# Design review: a nanobody against a DUF5675 domain-containing protein

The site on this DUF5675 domain-containing protein posed a mixed chemical problem. Its helices carried both nonpolar and charged side chains, and the neighboring loops offered small residues and polar backbone. A binder had to cover nonpolar surface without leaving polar groups buried and unpaired. All structures and binding effects here are model predictions, and experiments might show something different.

Target sequence: MAAVTKNYRVDGRDDYTLTYQKKWNGTYEIHCSRHPHNPQSRSMNDCHLGSDGKVCVASGKEPRSLDKAKAIGMAFAEGYSHYVRTGIFPNGAKRVNV

Starting nanobody sequence: QVQLQESGGGLVQAGDSLRLSCTTSGSTFILFAMGWFRQAPGEEREFGASIDVFGSENYADSVKGRFTISRDNAKNTVYLQMNSLKAEDTAVYYCAALDLARRTRGGEYNYWGQGTQVTVSS

Folding the sequences together gives this model.
Amino acid sequence: MAAVTKNYRVDGRDDYTLTYQKKWNGTYEIHCSRHPHNPQSRSMNDCHLGSDGKVCVASGKEPRSLDKAKAIGMAFAEGYSHYVRTGIFPNGAKRVNV
Amino acid sequence: QVQLQESGGGLVQAGDSLRLSCTTSGSTFILFAMGWFRQAPGEEREFGASIDVFGSENYADSVKGRFTISRDNAKNTVYLQMNSLKAEDTAVYYCAALDLARRTRGGEYNYWGQGTQVTVSS
Repeated sequence: MAAVTKNYRVDGRDDYTLTYQKKWNGTYEIHCSRHPHNPQSRSMNDCHLGSDGKVCVASGKEPRSLDKAKAIGMAFAEGYSHYVRTGIFPNGAKRVNV
Repeated sequence: QVQLQESGGGLVQAGDSLRLSCTTSGSTFILFAMGWFRQAPGEEREFGASIDVFGSENYADSVKGRFTISRDNAKNTVYLQMNSLKAEDTAVYYCAALDLARRTRGGEYNYWGQGTQVTVSS
């Protein structure tokens, strides 16, 4: 079964190459082979990208359709571009009393 | 434009459970990060719980172990299950959404609901 690869540009400047691969169990993995340089923490909990280029999704929450996998990949790209410049992955969870 | 509608608030006794719902409007397929905040009279709005686009949940220490956030993407709905309620949980509860494609400078939530009142009598 062929993987689907999409190129995406965030903010007119940050290029992403995302590959969506359906696994035998019906879930999709999301692999990012092109992204901007990250001068921040490379911890998966902070940047959502593994050292192998896999976009990190919580256990049991893996997408089961291509459309959902694409939505997660695009959201990753948007958040990662913000993260590499600010040190904040935008999810609101780290803000107290905002 | 995205609109958020909370429901499920009410008056309950300490020790009771309550489940809040928040339904998003708008036809985008982009998944939002979702959060619940609360505000007691005379206090600043405070974080309660969140669930991001990757499925990761985060909780304020004051509610950890008692509150559970979940989402049903088929219904465009996020839930807050509140167990073992205490008087100090009395507040207006707000649903919030972050569309990462339209993120702000600070990474703050873009969209907010009108709030639903939760009152816990002792």

Residues are numbered sequentially along each chain, not by an antibody scheme, and all substitutions were in the binder. At the start, binder CDR1 lay against target A71 and I72, CDR2 reached a largely nonpolar patch around target F76, and CDR3 met target D11, E78, H82 and the loop around P90. This design was the first running best.

## 1. D52->G

D52->G in CDR2 decreased predicted affinity sharply. The aspartate had rested against target N91, and the variant could not be placed reliably. Glycine removed that side chain and may also have loosened the loop.

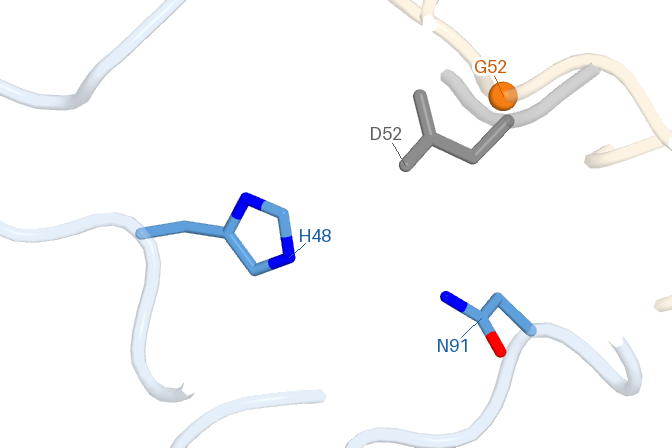
D52->G overlaid on the earlier pose, with the old residue in gray, the new one in orange and target H48 and N91 in blue. Only one of the repeated predictions is pictured each time, with dashes for its possible hydrogen bonds; the text counts only contacts that most of the models share.

## 2. S50->T

S50->T in CDR2 was computed to be unfavorable. Serine had only grazed target A93. Threonine's extra methyl group may have been awkward to accommodate, but no dependable pose emerged to show this.

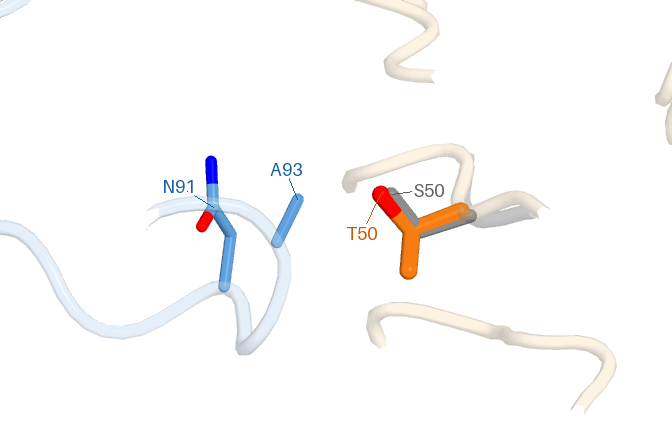
S50->T beside target N91 and A93.

## 3. F29->I/F54->P

Predicted affinity decreased greatly with F29->I/F54->P, in CDR1 and CDR2. Binder F29 had hardly reached target A71, whereas binder F54 had sat among target H48, V55, V57, I72, F76 and F89, with a backbone hydrogen bond to A58. Proline lacks both an aromatic ring and a backbone NH, making it the likelier cause, although the substitutions came together and the pose was uncertain.

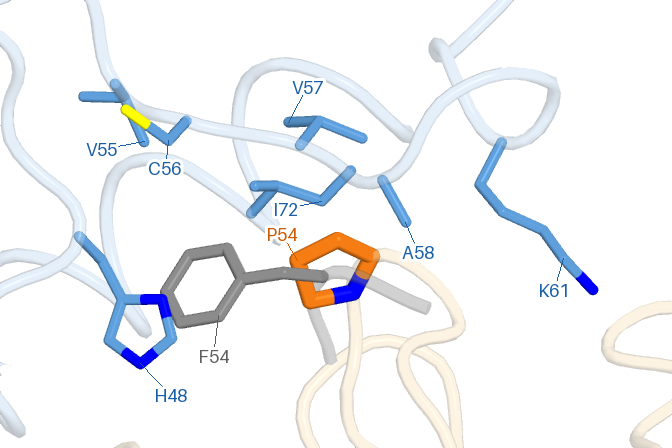
F54->P overlaid on the earlier pose, with target H48, V55, V57, A58 and I72.

## 4. S56->Y

S56->Y in CDR2 increased predicted affinity and was carried into the running best. Serine had merely brushed target A58. Tyrosine lay across target H48, C56, V57 and A58 and hydrogen-bonded to the V57 backbone, so a broad ring with a polar tip appeared to suit this surface. Elsewhere, the backbone of binder T104 gained a hydrogen bond to target H82, while binder F47 and N58 lost contact with target A93.

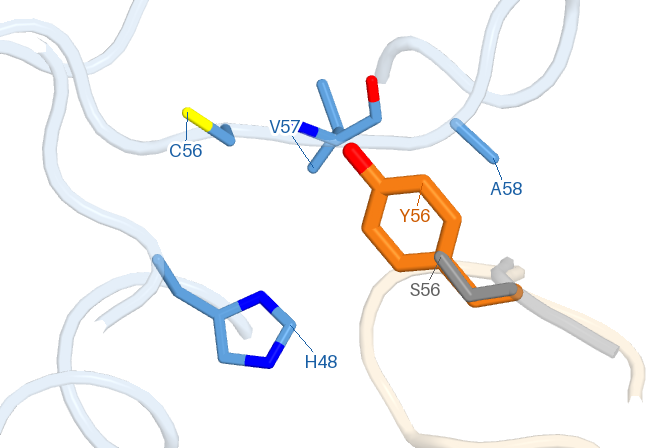
S56->Y with target H48, C56, V57 and A58.

## 5. I30->W

I30->W in CDR1 left predicted affinity essentially unchanged and was not kept. Tryptophan retained isoleucine's contact with target A71 and also reached M74, while binder F37 and N58 picked up target V96 and A93, respectively. The added contacts did not explain the neutral result.

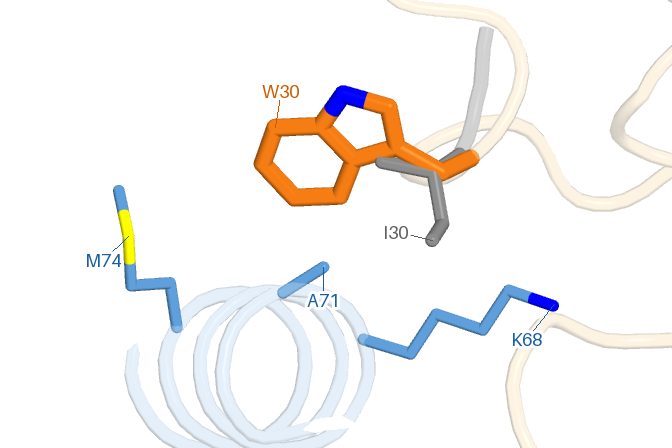
I30->W near target K68, A71 and M74.

## 6. Y56->K

With Y56->K, predicted affinity decreased. Lysine found a hydrogen bond to the backbone of target N45, but gave up tyrosine's packing and its bond to target V57. The bond from binder T104 to target H82 also disappeared. A flexible, charged chain seemed a poor replacement for the ring, despite some new packing elsewhere.

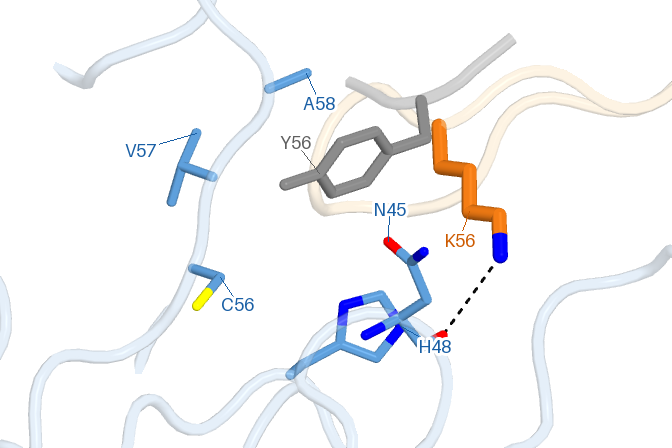
Y56->K with target N45, H48, C56, V57 and A58.

## 7. F54->A/Y56->H

F54->A/Y56->H was computed to be strongly unfavorable. Alanine removed the ring that had reached target I72, F76 and F89, and histidine offered a smaller, more polar ring where tyrosine had bonded to target V57. The variant had no reliable binding arrangement, and the loss could not be apportioned between the substitutions.

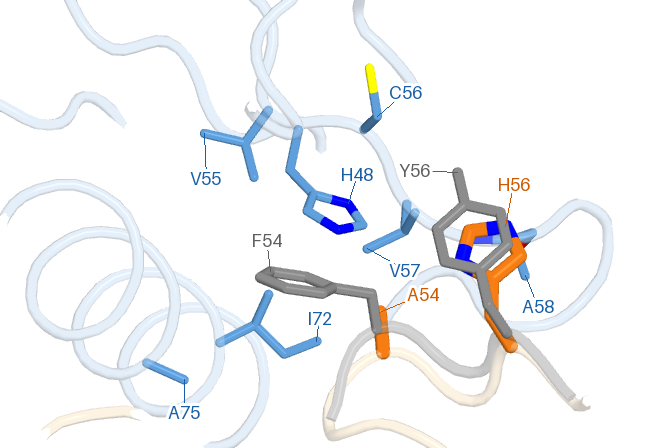
F54->A/Y56->H overlaid on the earlier pose, with target H48, V55, C56, V57, A58 and I72.

## 8. G55->R

G55->R in CDR2 decreased predicted affinity. Glycine had been at the fringe of target A58 and K61. Arginine lay against K61, which also gained a salt bridge from binder E57, but binder Y56 lost its packing with target H48 and C56. That disturbance, or the proximity of like charges, may have outweighed the gains.

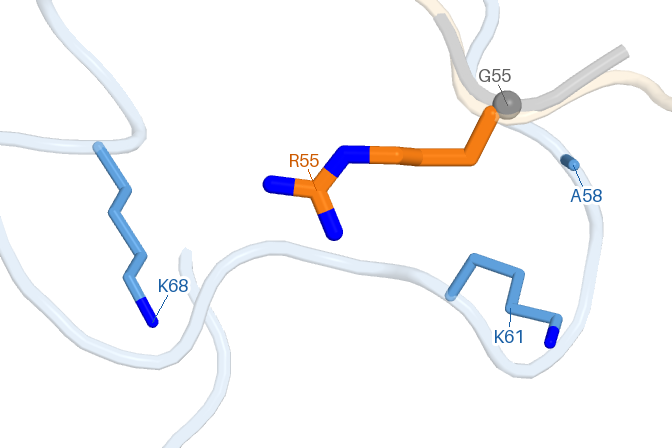
G55->R near target A58, K61 and K68.

## 9. S50->H

The substitution S50->H was computed to be unfavorable. Where serine had skimmed target G92 and A93, histidine pressed against N91 through A93 and hydrogen-bonded to the N91 backbone. However, binder Y56 lost its bond to target V57 and its contact with C56, and binder T104 lost its bond to target H82. The larger residue probably improved its own contacts by shifting the rest of the interface.

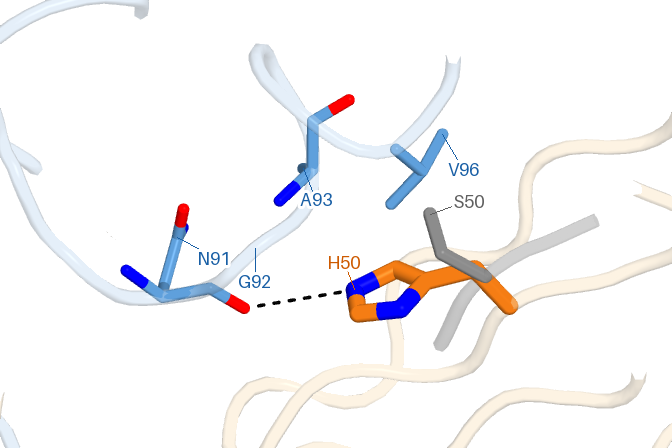
S50->H with target N91, G92, A93 and V96.

## 10. F54->Y

A large decrease in predicted affinity followed F54->Y. Phenylalanine had nestled among target H48, V55, I72, F76 and F89, and adding just a hydroxyl left the binder without a convincing pose. This suggested a snug, nonpolar pocket that lacked either room or a hydrogen-bond partner for the new group.

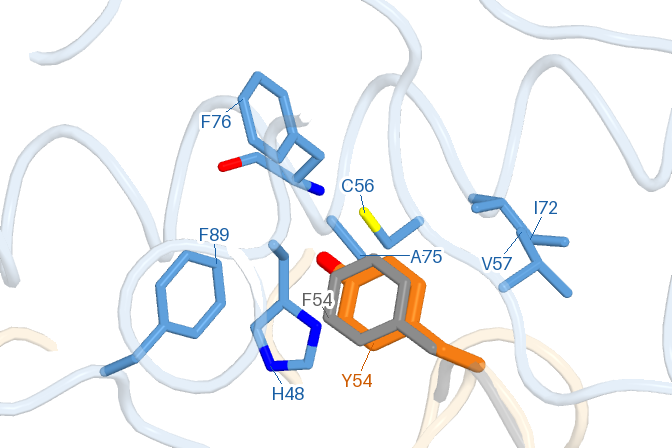
F54->Y with target H48, V57, I72, F76 and F89.

## 11. Y56->D/L98->R

Y56->D/L98->R, in CDR2 and CDR3, was computed to be highly unfavorable. Tyrosine had covered target H48 and C56 through A58, and leucine had leaned on target P90. Both replacements were charged and would presumably be costly to strip of water at these surfaces. No trustworthy pose was obtained, and neither substitution was tested alone.

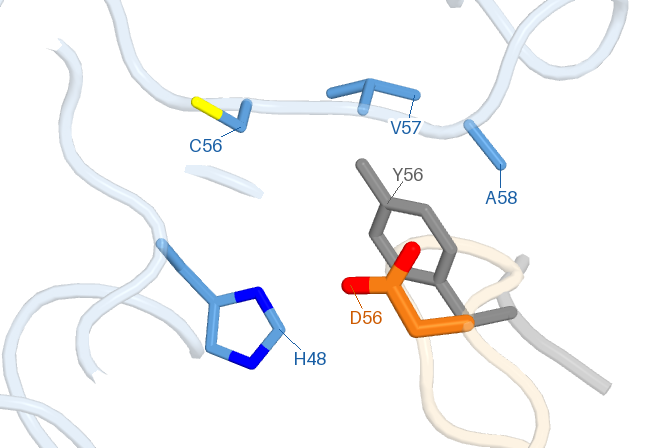
Y56->D beside target H48, C56, V57 and A58.

## 12. D52->Y/G106->S

Predicted affinity decreased steeply with D52->Y/G106->S, in CDR2 and CDR3. Binder D52 had contacted target N91, while binder G106 had scarcely met target I88. Tyrosine may have crowded the interface, or serine may have restricted the CDR3 backbone, but the pose was too uncertain to tell.

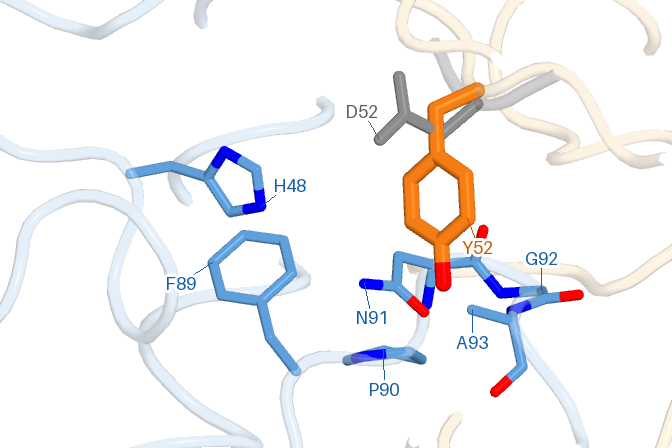
D52->Y overlaid on the earlier pose, with target H48 and F89 through A93.

## 13. L31->F/G55->F

L31->F/G55->F, in CDR1 and CDR2, was computed to be favorable, and both substitutions joined the running best. Binder F31 covered target M74 and A75, as leucine had. Binder F55 settled against target K61, which glycine had only grazed, and unlike arginine it left the contacts of binder Y56 intact. Binder F47 and N58 regained target A93, and binder L100 regained target P90. An uncharged ring plausibly suited the lysine's hydrocarbon stem, but neither substitution could be credited separately.

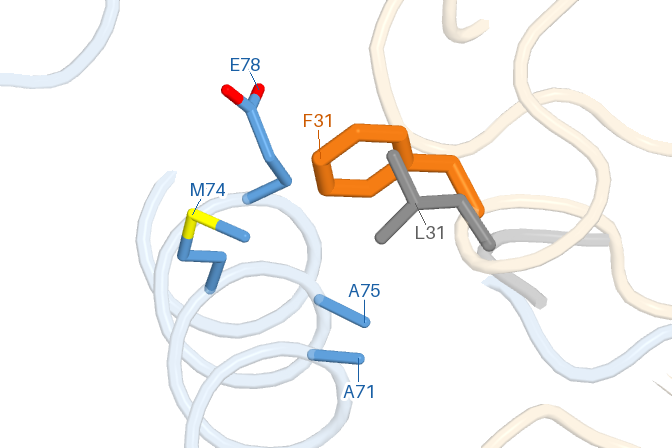
L31->F with target A71, M74, A75 and E78.

## 14. Y56->G

Y56->G decreased predicted affinity. Only a faint contact with target A58 remained of tyrosine's packing, and the hydrogen bond to target V57 was gone. With no contact changes elsewhere, this supported a direct contribution from the tyrosine side chain.

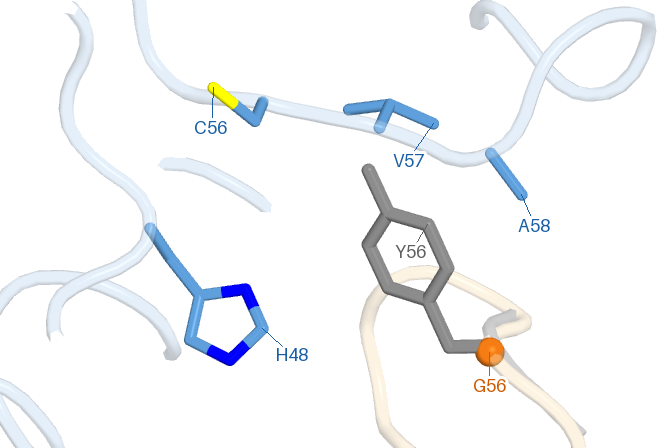
Y56->G near target H48, C56, V57 and A58.

## 15. G107->F

G107->F in CDR3 was computed to be very unfavorable. Glycine had lightly touched target H82. Phenylalanine reached target I88 instead, while binder R103 lost packing against target E78 and binder F47 against target A93. The loop may have needed glycine's small size or backbone freedom, since the contact changes alone hardly explained so large a loss.

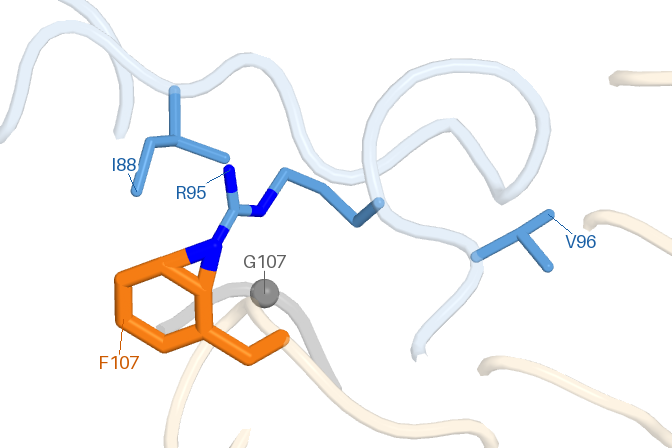
G107->F with target I88, R95 and V96.

## 16. A101->F

Predicted affinity increased with A101->F in CDR3, and the variant became the running best. Alanine had scarcely reached target E78, whereas the ring lay against it, probably covering the glutamate's methylene groups. Binder F31 also gained target A71. These gains apparently outweighed the loss of binder R103's hydrogen bond to the target E78 backbone, along with the packing of binder F47 and F54 against target A93 and V55, respectively.

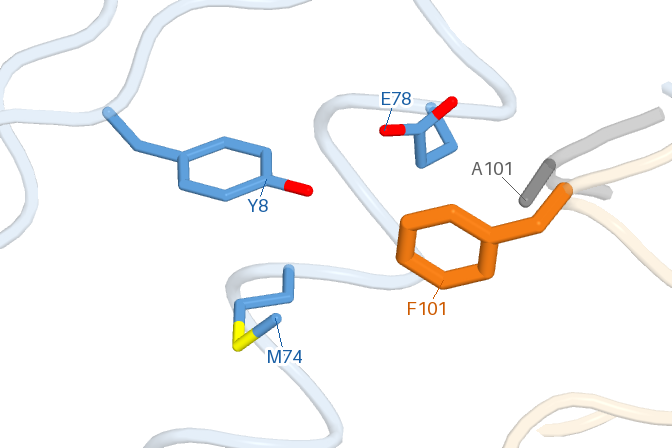
A101->F beside target Y8, M74 and E78.

## 17. F31->L/Y109->F

F31->L/Y109->F, in CDR1 and CDR3, greatly decreased predicted affinity. Leucine kept target A71 but lost M74. Binder F109 still touched target G92 but, lacking the hydroxyl, no longer hydrogen-bonded to its backbone. Among other shifts, binder N58 and R103 lost packing with target A93 and E78. The missing hydrogen bond was a plausible cause, although the reversion at position 31 could also have contributed.

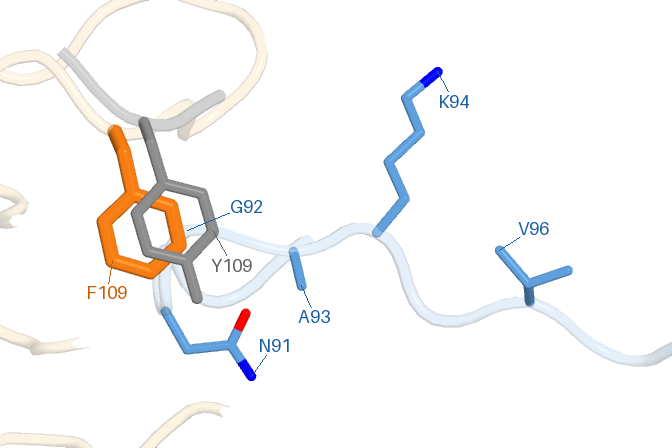
Y109->F with target N91, G92, A93, K94 and V96.

## 18. V53->P/F54->G

V53->P/F54->G in CDR2 was computed to be strongly unfavorable. Valine had rested on target A75, and phenylalanine had occupied the pocket formed by target H48, V57, I72, F76 and F89. The variant could not be positioned with confidence. Emptying the pocket was a likely cause, and adjacent proline and glycine may also have reshaped the loop.

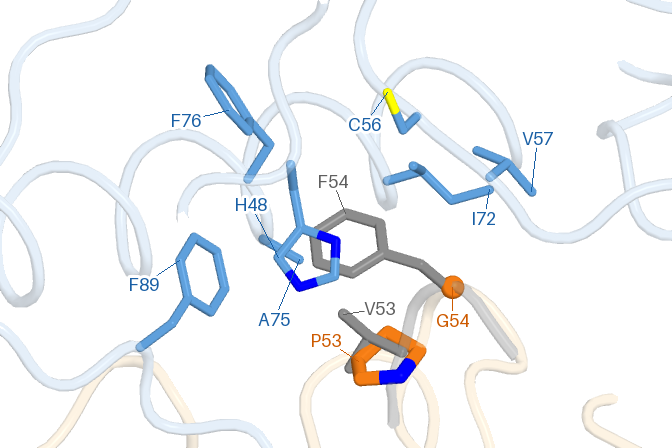
V53->P/F54->G overlaid on the earlier pose, with target H48, V57, I72, A75, F76 and F89.

## The resulting design

The best design overall came from trial 16 and carried L31->F/G55->F/S56->Y/A101->F. Its predicted affinity was far higher than that of the starting nanobody, and its interface was modelled with confidence.

Final nanobody sequence: QVQLQESGGGLVQAGDSLRLSCTTSGSTFIFFAMGWFRQAPGEEREFGASIDVFFYENYADSVKGRFTISRDNAKNTVYLQMNSLKAEDTAVYYCAALDLFRRTRGGEYNYWGQGTQVTVSS

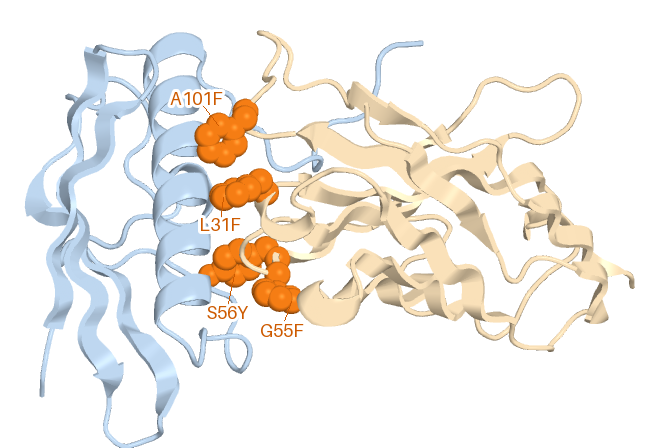
The final complex, with the target in pale blue, the binder in pale orange and the side chains that differ from the start as orange spheres.

## What the predictions favored against this target

The predictions favored an aromatic CDR2 built around binder F54, which occupied the pocket lined by target I72, F76 and F89. Every variant that replaced it was computed to be strongly unfavorable, even the one with tyrosine. At binder position 56, by contrast, tyrosine supplied both packing and a hydrogen bond to the target V57 backbone, and was preferred to serine, lysine or glycine.

Around that core, the predictions favored phenylalanine at binder position 101, against target E78, and jointly at 31 and 55, against target M74 and K61. Charged target residues thus appeared to offer useful packing surface. The modelled polar contacts included salt bridges from binder R103 to target D11 and E78, which no substitution tested directly, and a hydrogen bond from binder Y109 to target G92, which seemed worth preserving.

The predictions also favored keeping serine at binder position 50, aspartate at 52 and glycine at 107, and avoiding the charged residues tried at 55 and 56. Added bulk was no guarantee of higher predicted affinity: tryptophan at binder position 30 made no clear difference, and larger residues at 50 and 107 gained local contacts while losing others across the interface.